Interviewer: The target is a chorismate--pyruvate lyase family protein from Ideonella.

Its sequence is: MRPVTGQALRWLRAEGSLTMHLRRARAPLTVQVLGQAREPARAEDARPLGLRPGTAVLGRTVLLVGDGRPMVLAHSVVRAAVARGPWRALGGLGSRPLAELLFTRADVDRSPLWQAWLPPAHPLARWVARAWQQATGQPFPGRGVWRRWSCFERQGQSLLVNEFFVPGEVAAWPVRARQRAGRYRRSE

The starting minibinder is: MEIQYIEITGKDKDGNDVNKKLIVKTKTEEKLKEVIARVTELNPNYTVALSPYPPKGKAIIIEVND

The two are predicted to dock like this:
Amino acid sequence: MRPVTGQALRWLRAEGSLTMHLRRARAPLTVQVLGQAREPARAEDARPLGLRPGTAVLGRTVLLVGDGRPMVLAHSVVRAAVARGPWRALGGLGSRPLAELLFTRADVDRSPLWQAWLPPAHPLARWVARAWQQATGQPFPGRGVWRRWSCFERQGQSLLVNEFFVPGEVAAWPVRARQRAGRYRRSE
Amino acid sequence: MEIQYIEITGKDKDGNDVNKKLIVKTKTEEKLKEVIARVTELNPNYTVALSPYPPKGKAIIIEVND
């Protein structure tokens, strides 16, 4: 089985709002909230946030569903001590896509994007597969997963956003013929 | 010129840590994506991280001229 294709990489490397790109490609896009809870930070989340593994964090897990089809599992993480401060809005999002709110605020800076292929035995890939099955009632369709992540900074506090993609499914998604980074003009 | 920094990590069959660092340079973004895809396909049981930052220490340079 091939873990990645060139077409999947277009989605993984696209700058700007993944949620907006998905909405344009496969409407309607809905956010299914799978859970939000205080939890110990896993090593993969702690490192980008500059925290020790096990630090108390607020984690929010959602499934992005396009035209009735699960597309992306997203996991957002912030240190629990600051969840009442600059990132308080995370708790009140409801079904709104987090990434779209982040890109419209002038006081939020984004780190560069990271991507990583996680093989099936990787603990995070196993966690994703379990979360997917619990949310959809169906086995996770891939034999590994792409993780895309970056940090958003506001008032010196970091919010980590992880997005998890099934490589074969991503490659089949409708895309525009052009690259998507930086395409939208300002409204004025 | 397109550049991608890659870190391949995991454990080999004997349980030893693997940490390989690559710098991929290509003329076009489409060729870069092809090389990334091949690297990932050749290392299916390892984590293949695409880093936005240059690696610290030694790295293997892969330069594609066509």

Designer: Every structure and binding outcome here is a computational prediction, not a measurement.

Interviewer: The first mutant is T40→I, in the binder's first helix, where threonine touches the target's V4, W117 and W146. What happens?

Designer: Predicted affinity is far higher, and this becomes the working design. Isoleucine keeps both tryptophans and meets target P3 in place of V4, while binder Q4 loses its hydrogen bond to target R13. A fully nonpolar side chain of modest size probably suits this greasy patch better than one carrying a hydroxyl.

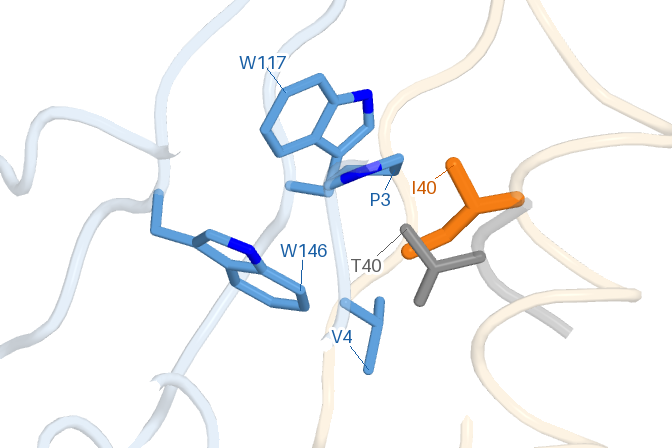
T40→I, with the old side chain gray, the new one orange, and target P3, V4, W117 and W146 blue. Here and below, any dashes link polar atoms that lie close in one sampled model; only those that persist from model to model count as bonds in the text.

Interviewer: What about N19→Y, on the binder's second strand, where asparagine has no lasting contact with the target?

Designer: It ranks about the same, so N19 stays. Tyrosine finds no stable partner either, apparently being too far from the interface.

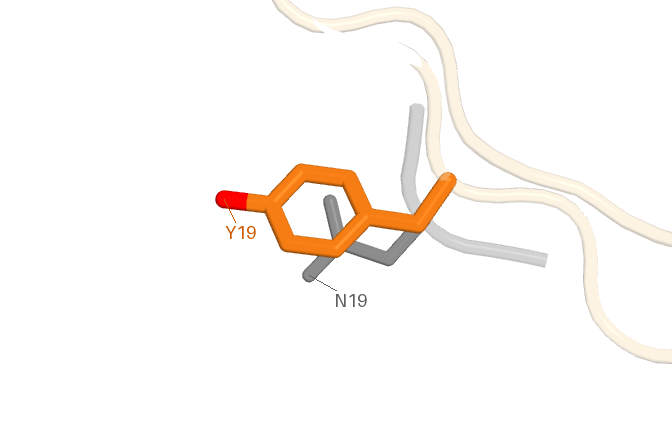
N19→Y, with no target residue near enough to draw.

Interviewer: Binder V48, on the third strand, hydrogen-bonds backbone to backbone with target W117. How does V48→I fare?

Designer: Predicted binding is essentially unchanged, and valine remains. Isoleucine makes the same main-chain bond, to which an extra side-chain carbon presumably adds nothing.

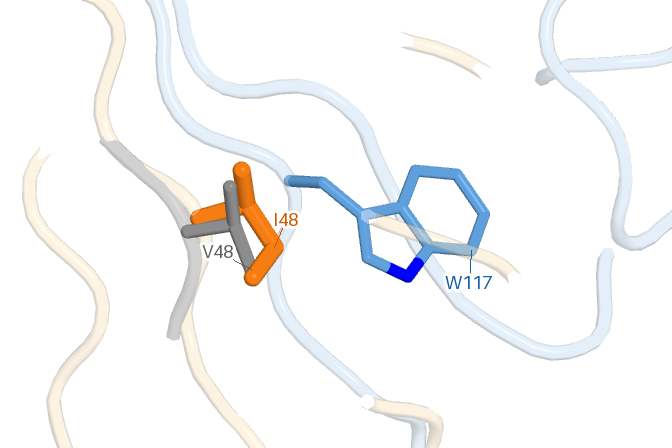
V48→I beside target W117.

Interviewer: In the binder's first helix, A37 rests against target V4. What does A37→Q do?

Designer: The swap is predicted to improve binding and joins the working design. Glutamine lies against target R2 and hydrogen-bonds to the backbone of V4. Its longer reach and polar tip may help in this setting, since alanine's methyl group cannot make such a bond.

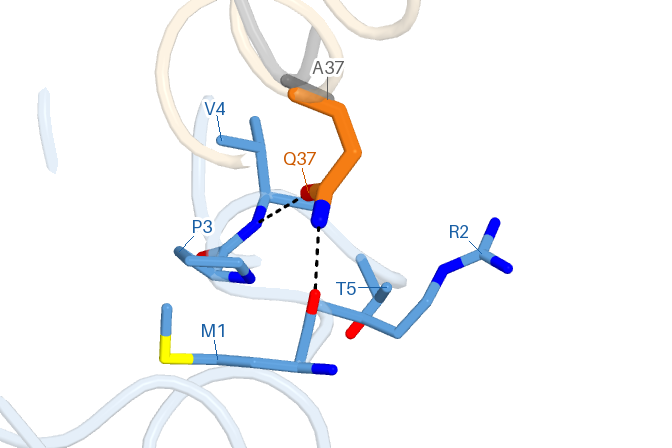
A37→Q with target residues M1 through T5.

Interviewer: One helical turn away, binder K33 now touches target V4 and L9 and hydrogen-bonds to the backbone of G6. What follows from K33→D?

Designer: This mutant ranks higher and becomes the working design. Aspartate keeps the L9 contact and forms a salt bridge with target R13, and binder E29 gains a bridge to the same arginine. Meanwhile, binder E7 loses contact with target W114, and binder Q37 loses its bond to target V4. The likely explanation is that negative charge facing this arginine-bearing target helix outweighs those losses.

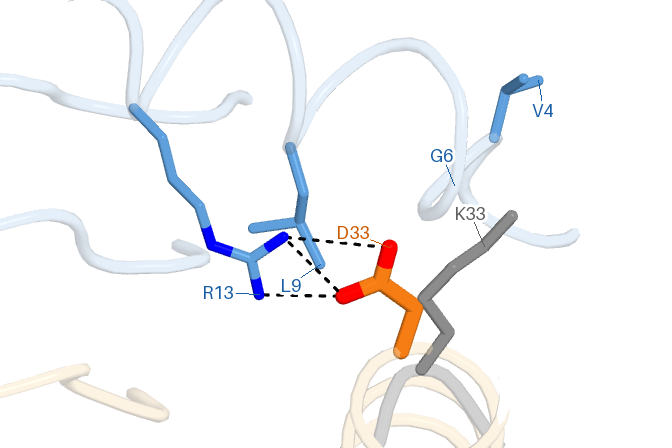
K33→D among target V4, G6, L9 and R13.

Interviewer: Y53 sits in a binder loop against target P112 and W114. How does Y53→H compare?

Designer: Predicted affinity hardly moves, so tyrosine is kept. Histidine retains W114 but not P112, which suggests that this position's contact with the proline contributes little.

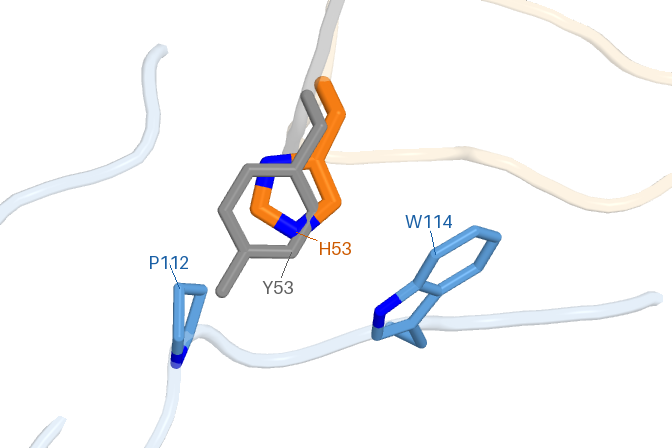
Y53→H next to target P112 and W114.

Interviewer: In the working design, Q37 now leans on target T5 and hydrogen-bonds to its backbone and side chain. What about Q37→E?

Designer: The two rank about level, and glutamine stays. Glutamate still touches T5 and bonds to its side chain, but loses the backbone bond. That trade, with its added charge, seems to matter little here.

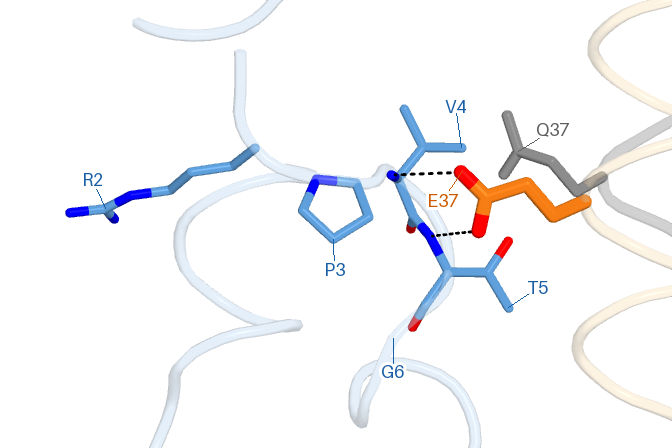
Q37→E with target residues R2 through G6.

Interviewer: Y53→F removes the hydroxyl from the binder ring that meets target P112 and W114. Does that matter?

Designer: By the model, the mutant is about as likely to bind, and it is not carried forward. Phenylalanine preserves both contacts, so the hydroxyl looks dispensable.

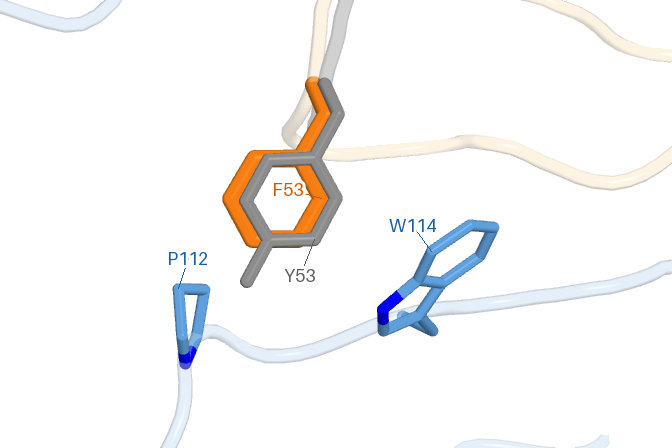
Y53→F alongside target P112 and W114.

Interviewer: Binder N45, in a loop, only grazes target P119. What is the effect of N45→Y?

Designer: There is no real change in predicted affinity, and asparagine remains. Tyrosine also just brushes P119. Aromatic rings can stack well on proline, but this one does not appear placed to do so.

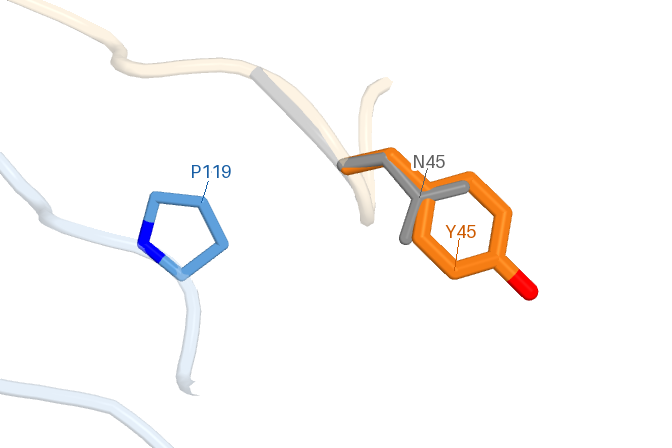
N45→Y near target P119.

Interviewer: On the binder's third strand, S51 contacts target W114. How does S51→A rank?

Designer: About even with the working design, which keeps serine. Alanine touches W114 too, so the contact probably does not depend on serine's hydroxyl.

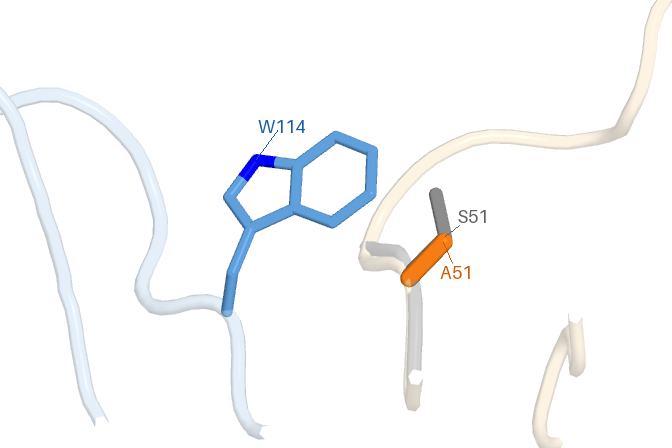
S51→A beside target W114.

Interviewer: Q37→A restores the binder's original alanine, removing the side chain that bonds to target T5. What happens?

Designer: Predicted binding stays about the same, and Q37 is retained. Alanine only skims target V4, while binder E30 gains a salt bridge with target R10. That bridge may compensate, or glutamine may matter less once D33 is present. The contacts don't settle which, but glutamine's earlier advantage seems to depend on its surroundings.

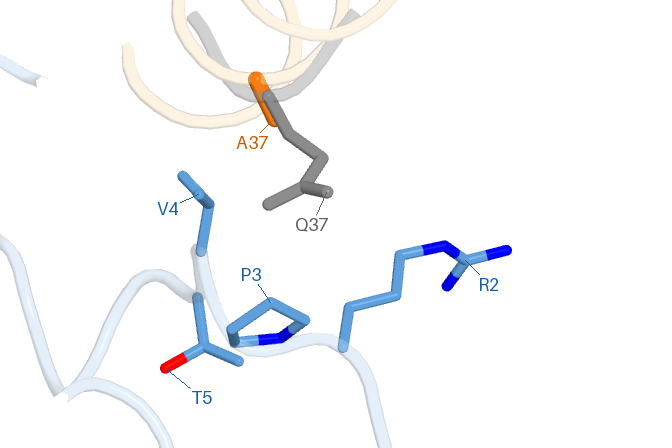
Q37→A with target R2, P3, V4 and T5.

Interviewer: V48→I comes up again, now with D33 and Q37 in the binder. Valine still pairs with the backbone of target W117. What is the result?

Designer: Once more the ranking is practically unchanged, and valine stays. The main-chain bond persists, and it appears indifferent to which of these branched side chains is attached.

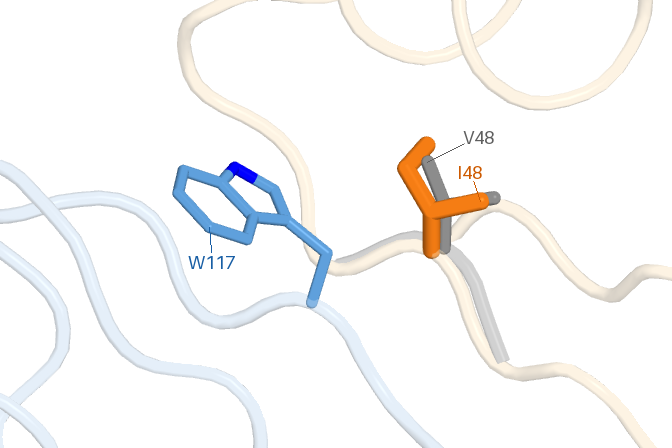
V48→I in the updated working design, with target W117.

Interviewer: E2→K reverses a charge on the binder's first strand, at a position with no consistent target contact. How does it do?

Designer: It is predicted neither to boost nor to diminish binding appreciably, so E2 remains. Lysine also lacks a regular partner, which probably explains the result. Elsewhere, binder E41 comes to rest against target R2, with no evident benefit.

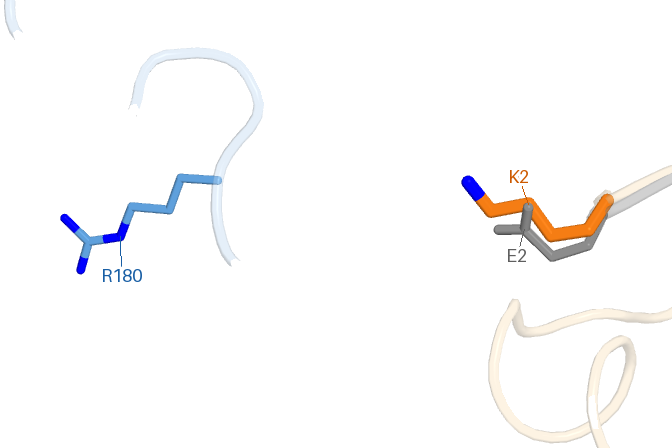
E2→K with target R180.

Interviewer: Y53→V replaces the binder's ring against target P112 and W114 with a small branched side chain. What does the model say?

Designer: Predicted affinity is similar, and tyrosine keeps its place. Valine touches W114 but misses P112. Since histidine, phenylalanine and valine all serve about equally, this position apparently needs no aromatic ring.

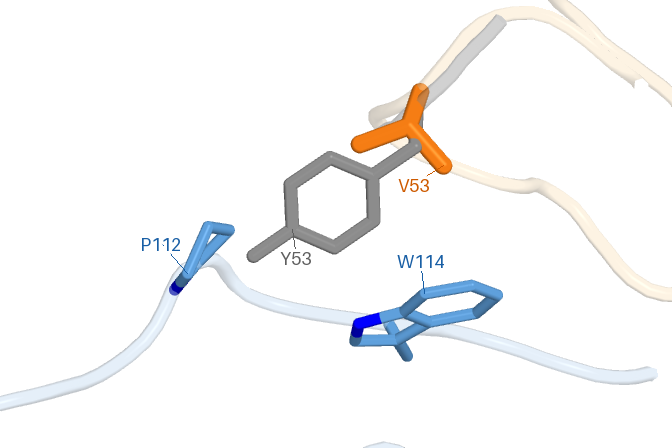
Y53→V near target P112 and W114.

Interviewer: And N45→Q, lengthening the binder amide that just reaches target P119?

Designer: The mutant ranks roughly where the working design does and is set aside. Glutamine's contact with P119 is just as faint. As with tyrosine, extra reach seems to buy nothing at this edge of the interface.

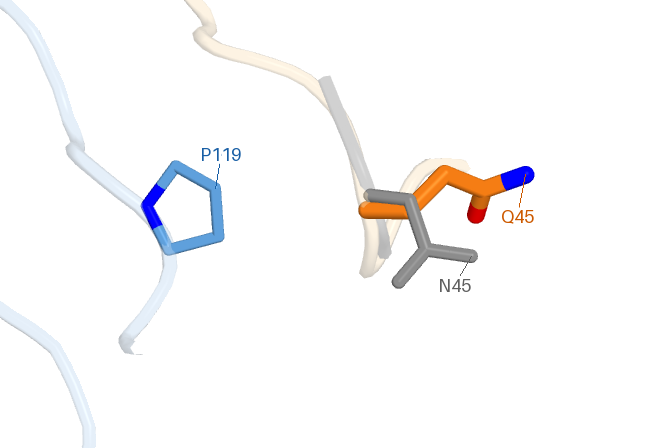
N45→Q beside target P119.

Interviewer: Its neighbor in the binder, P44, also makes only glancing contact with target P119. What does P44→V do?

Designer: It is predicted to impair binding, so proline stays. The new valine makes a backbone hydrogen bond to target W117, and binder V48 settles against that tryptophan, so the contacts don't explain the drop. Proline restricts the backbone, and it may help shape the loop between the binder's helix and third strand.

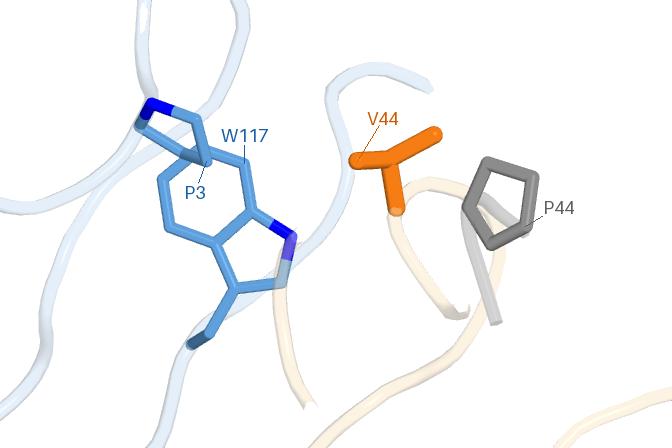
P44→V with target P3 and W117.

Interviewer: Binder I40 nestles against target P3, W117 and W146. How does I40→W turn out?

Designer: Predicted affinity is lower, and isoleucine is retained. Tryptophan keeps W146 but trades P3 and W117 for target L9 and L12. Binder L50 loses its contact with W146, although binder P44 gains a backbone hydrogen bond to W117. The large ring probably fits the patch poorly and disturbs the packing nearby. Taken with threonine, this suggests that size and shape matter here as well as nonpolar character.

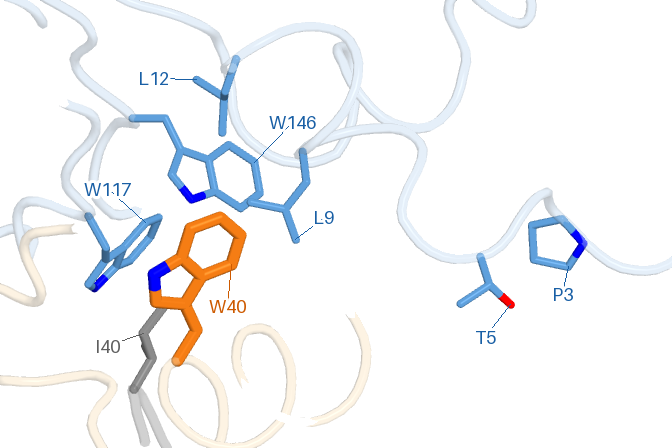
I40→W among target P3, T5, L9, L12, W117 and W146.

Interviewer: T47, on the binder's third strand, lightly brushes target A116, W117, L118, P119 and H122. What about T47→M?

Designer: By the model, it is about equally likely to bind, so threonine remains. Methionine makes firmer contact with A116 and L118. The cost of ordering its flexible side chain may offset that gain, though the contacts alone give no answer.

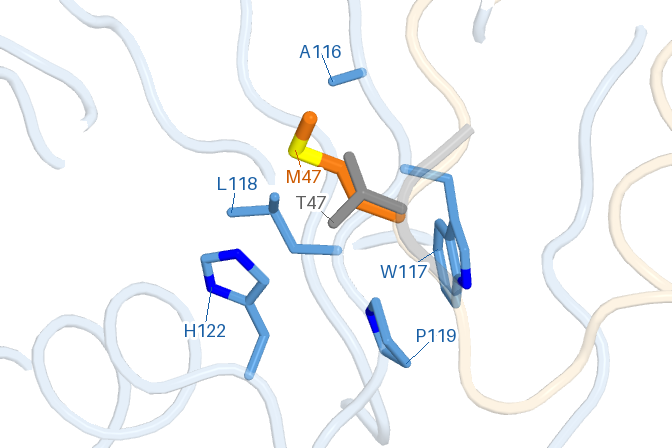
T47→M with target A116, W117, L118, P119 and H122.

Interviewer: Which design is best overall?

Designer: The working design carrying K33→D/A37→Q/T40→I. It ranks far higher than the start, and its interface is predicted with confidence.

Its sequence is: MEIQYIEITGKDKDGNDVNKKLIVKTKTEEKLDEVIQRVIELNPNYTVALSPYPPKGKAIIIEVND

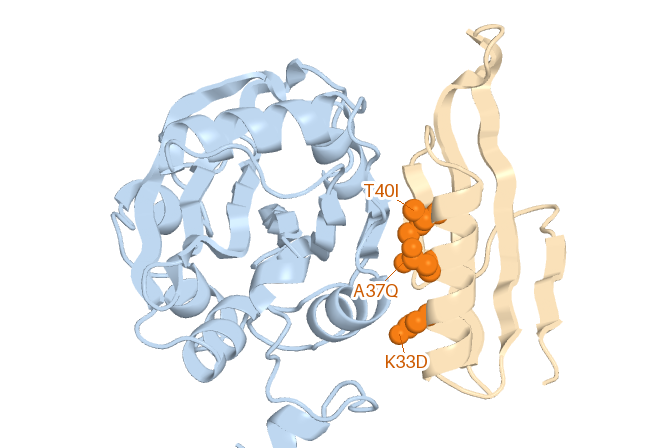
The final complex, with the target pale blue, the binder pale orange, and the side chains changed by K33→D/A37→Q/T40→I as orange spheres.

Interviewer: What does this target want from a binder?

Designer: The predictions favor a helix and a strand working together. On the binder's helix, the clearest preference is for a medium-sized nonpolar side chain at position 40, with isoleucine fitting against target P3, W117 and W146. They also favor an acid at 33, which joins binder E29 in pairing with target R13. Binder I36 covers target L9, and binder E41 forms a salt bridge with target R2. Glutamine at 37 bonds to target T5, though glutamate and alanine do about as well once D33 is in place.

On the binder's strand, V48 and L50 pair with the backbone of target W117 and Q115, respectively, and L50 adds a nonpolar contact with target W146. Binder residues 51 to 53 then lie over target W114, where either small side chain tried at 51 serves and 53 accepts varied shapes. The swaps at binder positions 2, 19, 45, 47 and 48 make little predicted difference.

As for what to avoid in the binder, the predictions disfavor polar threonine or bulky tryptophan at 40, lysine at 33 near the target's arginines, and valine in place of the loop proline at 44.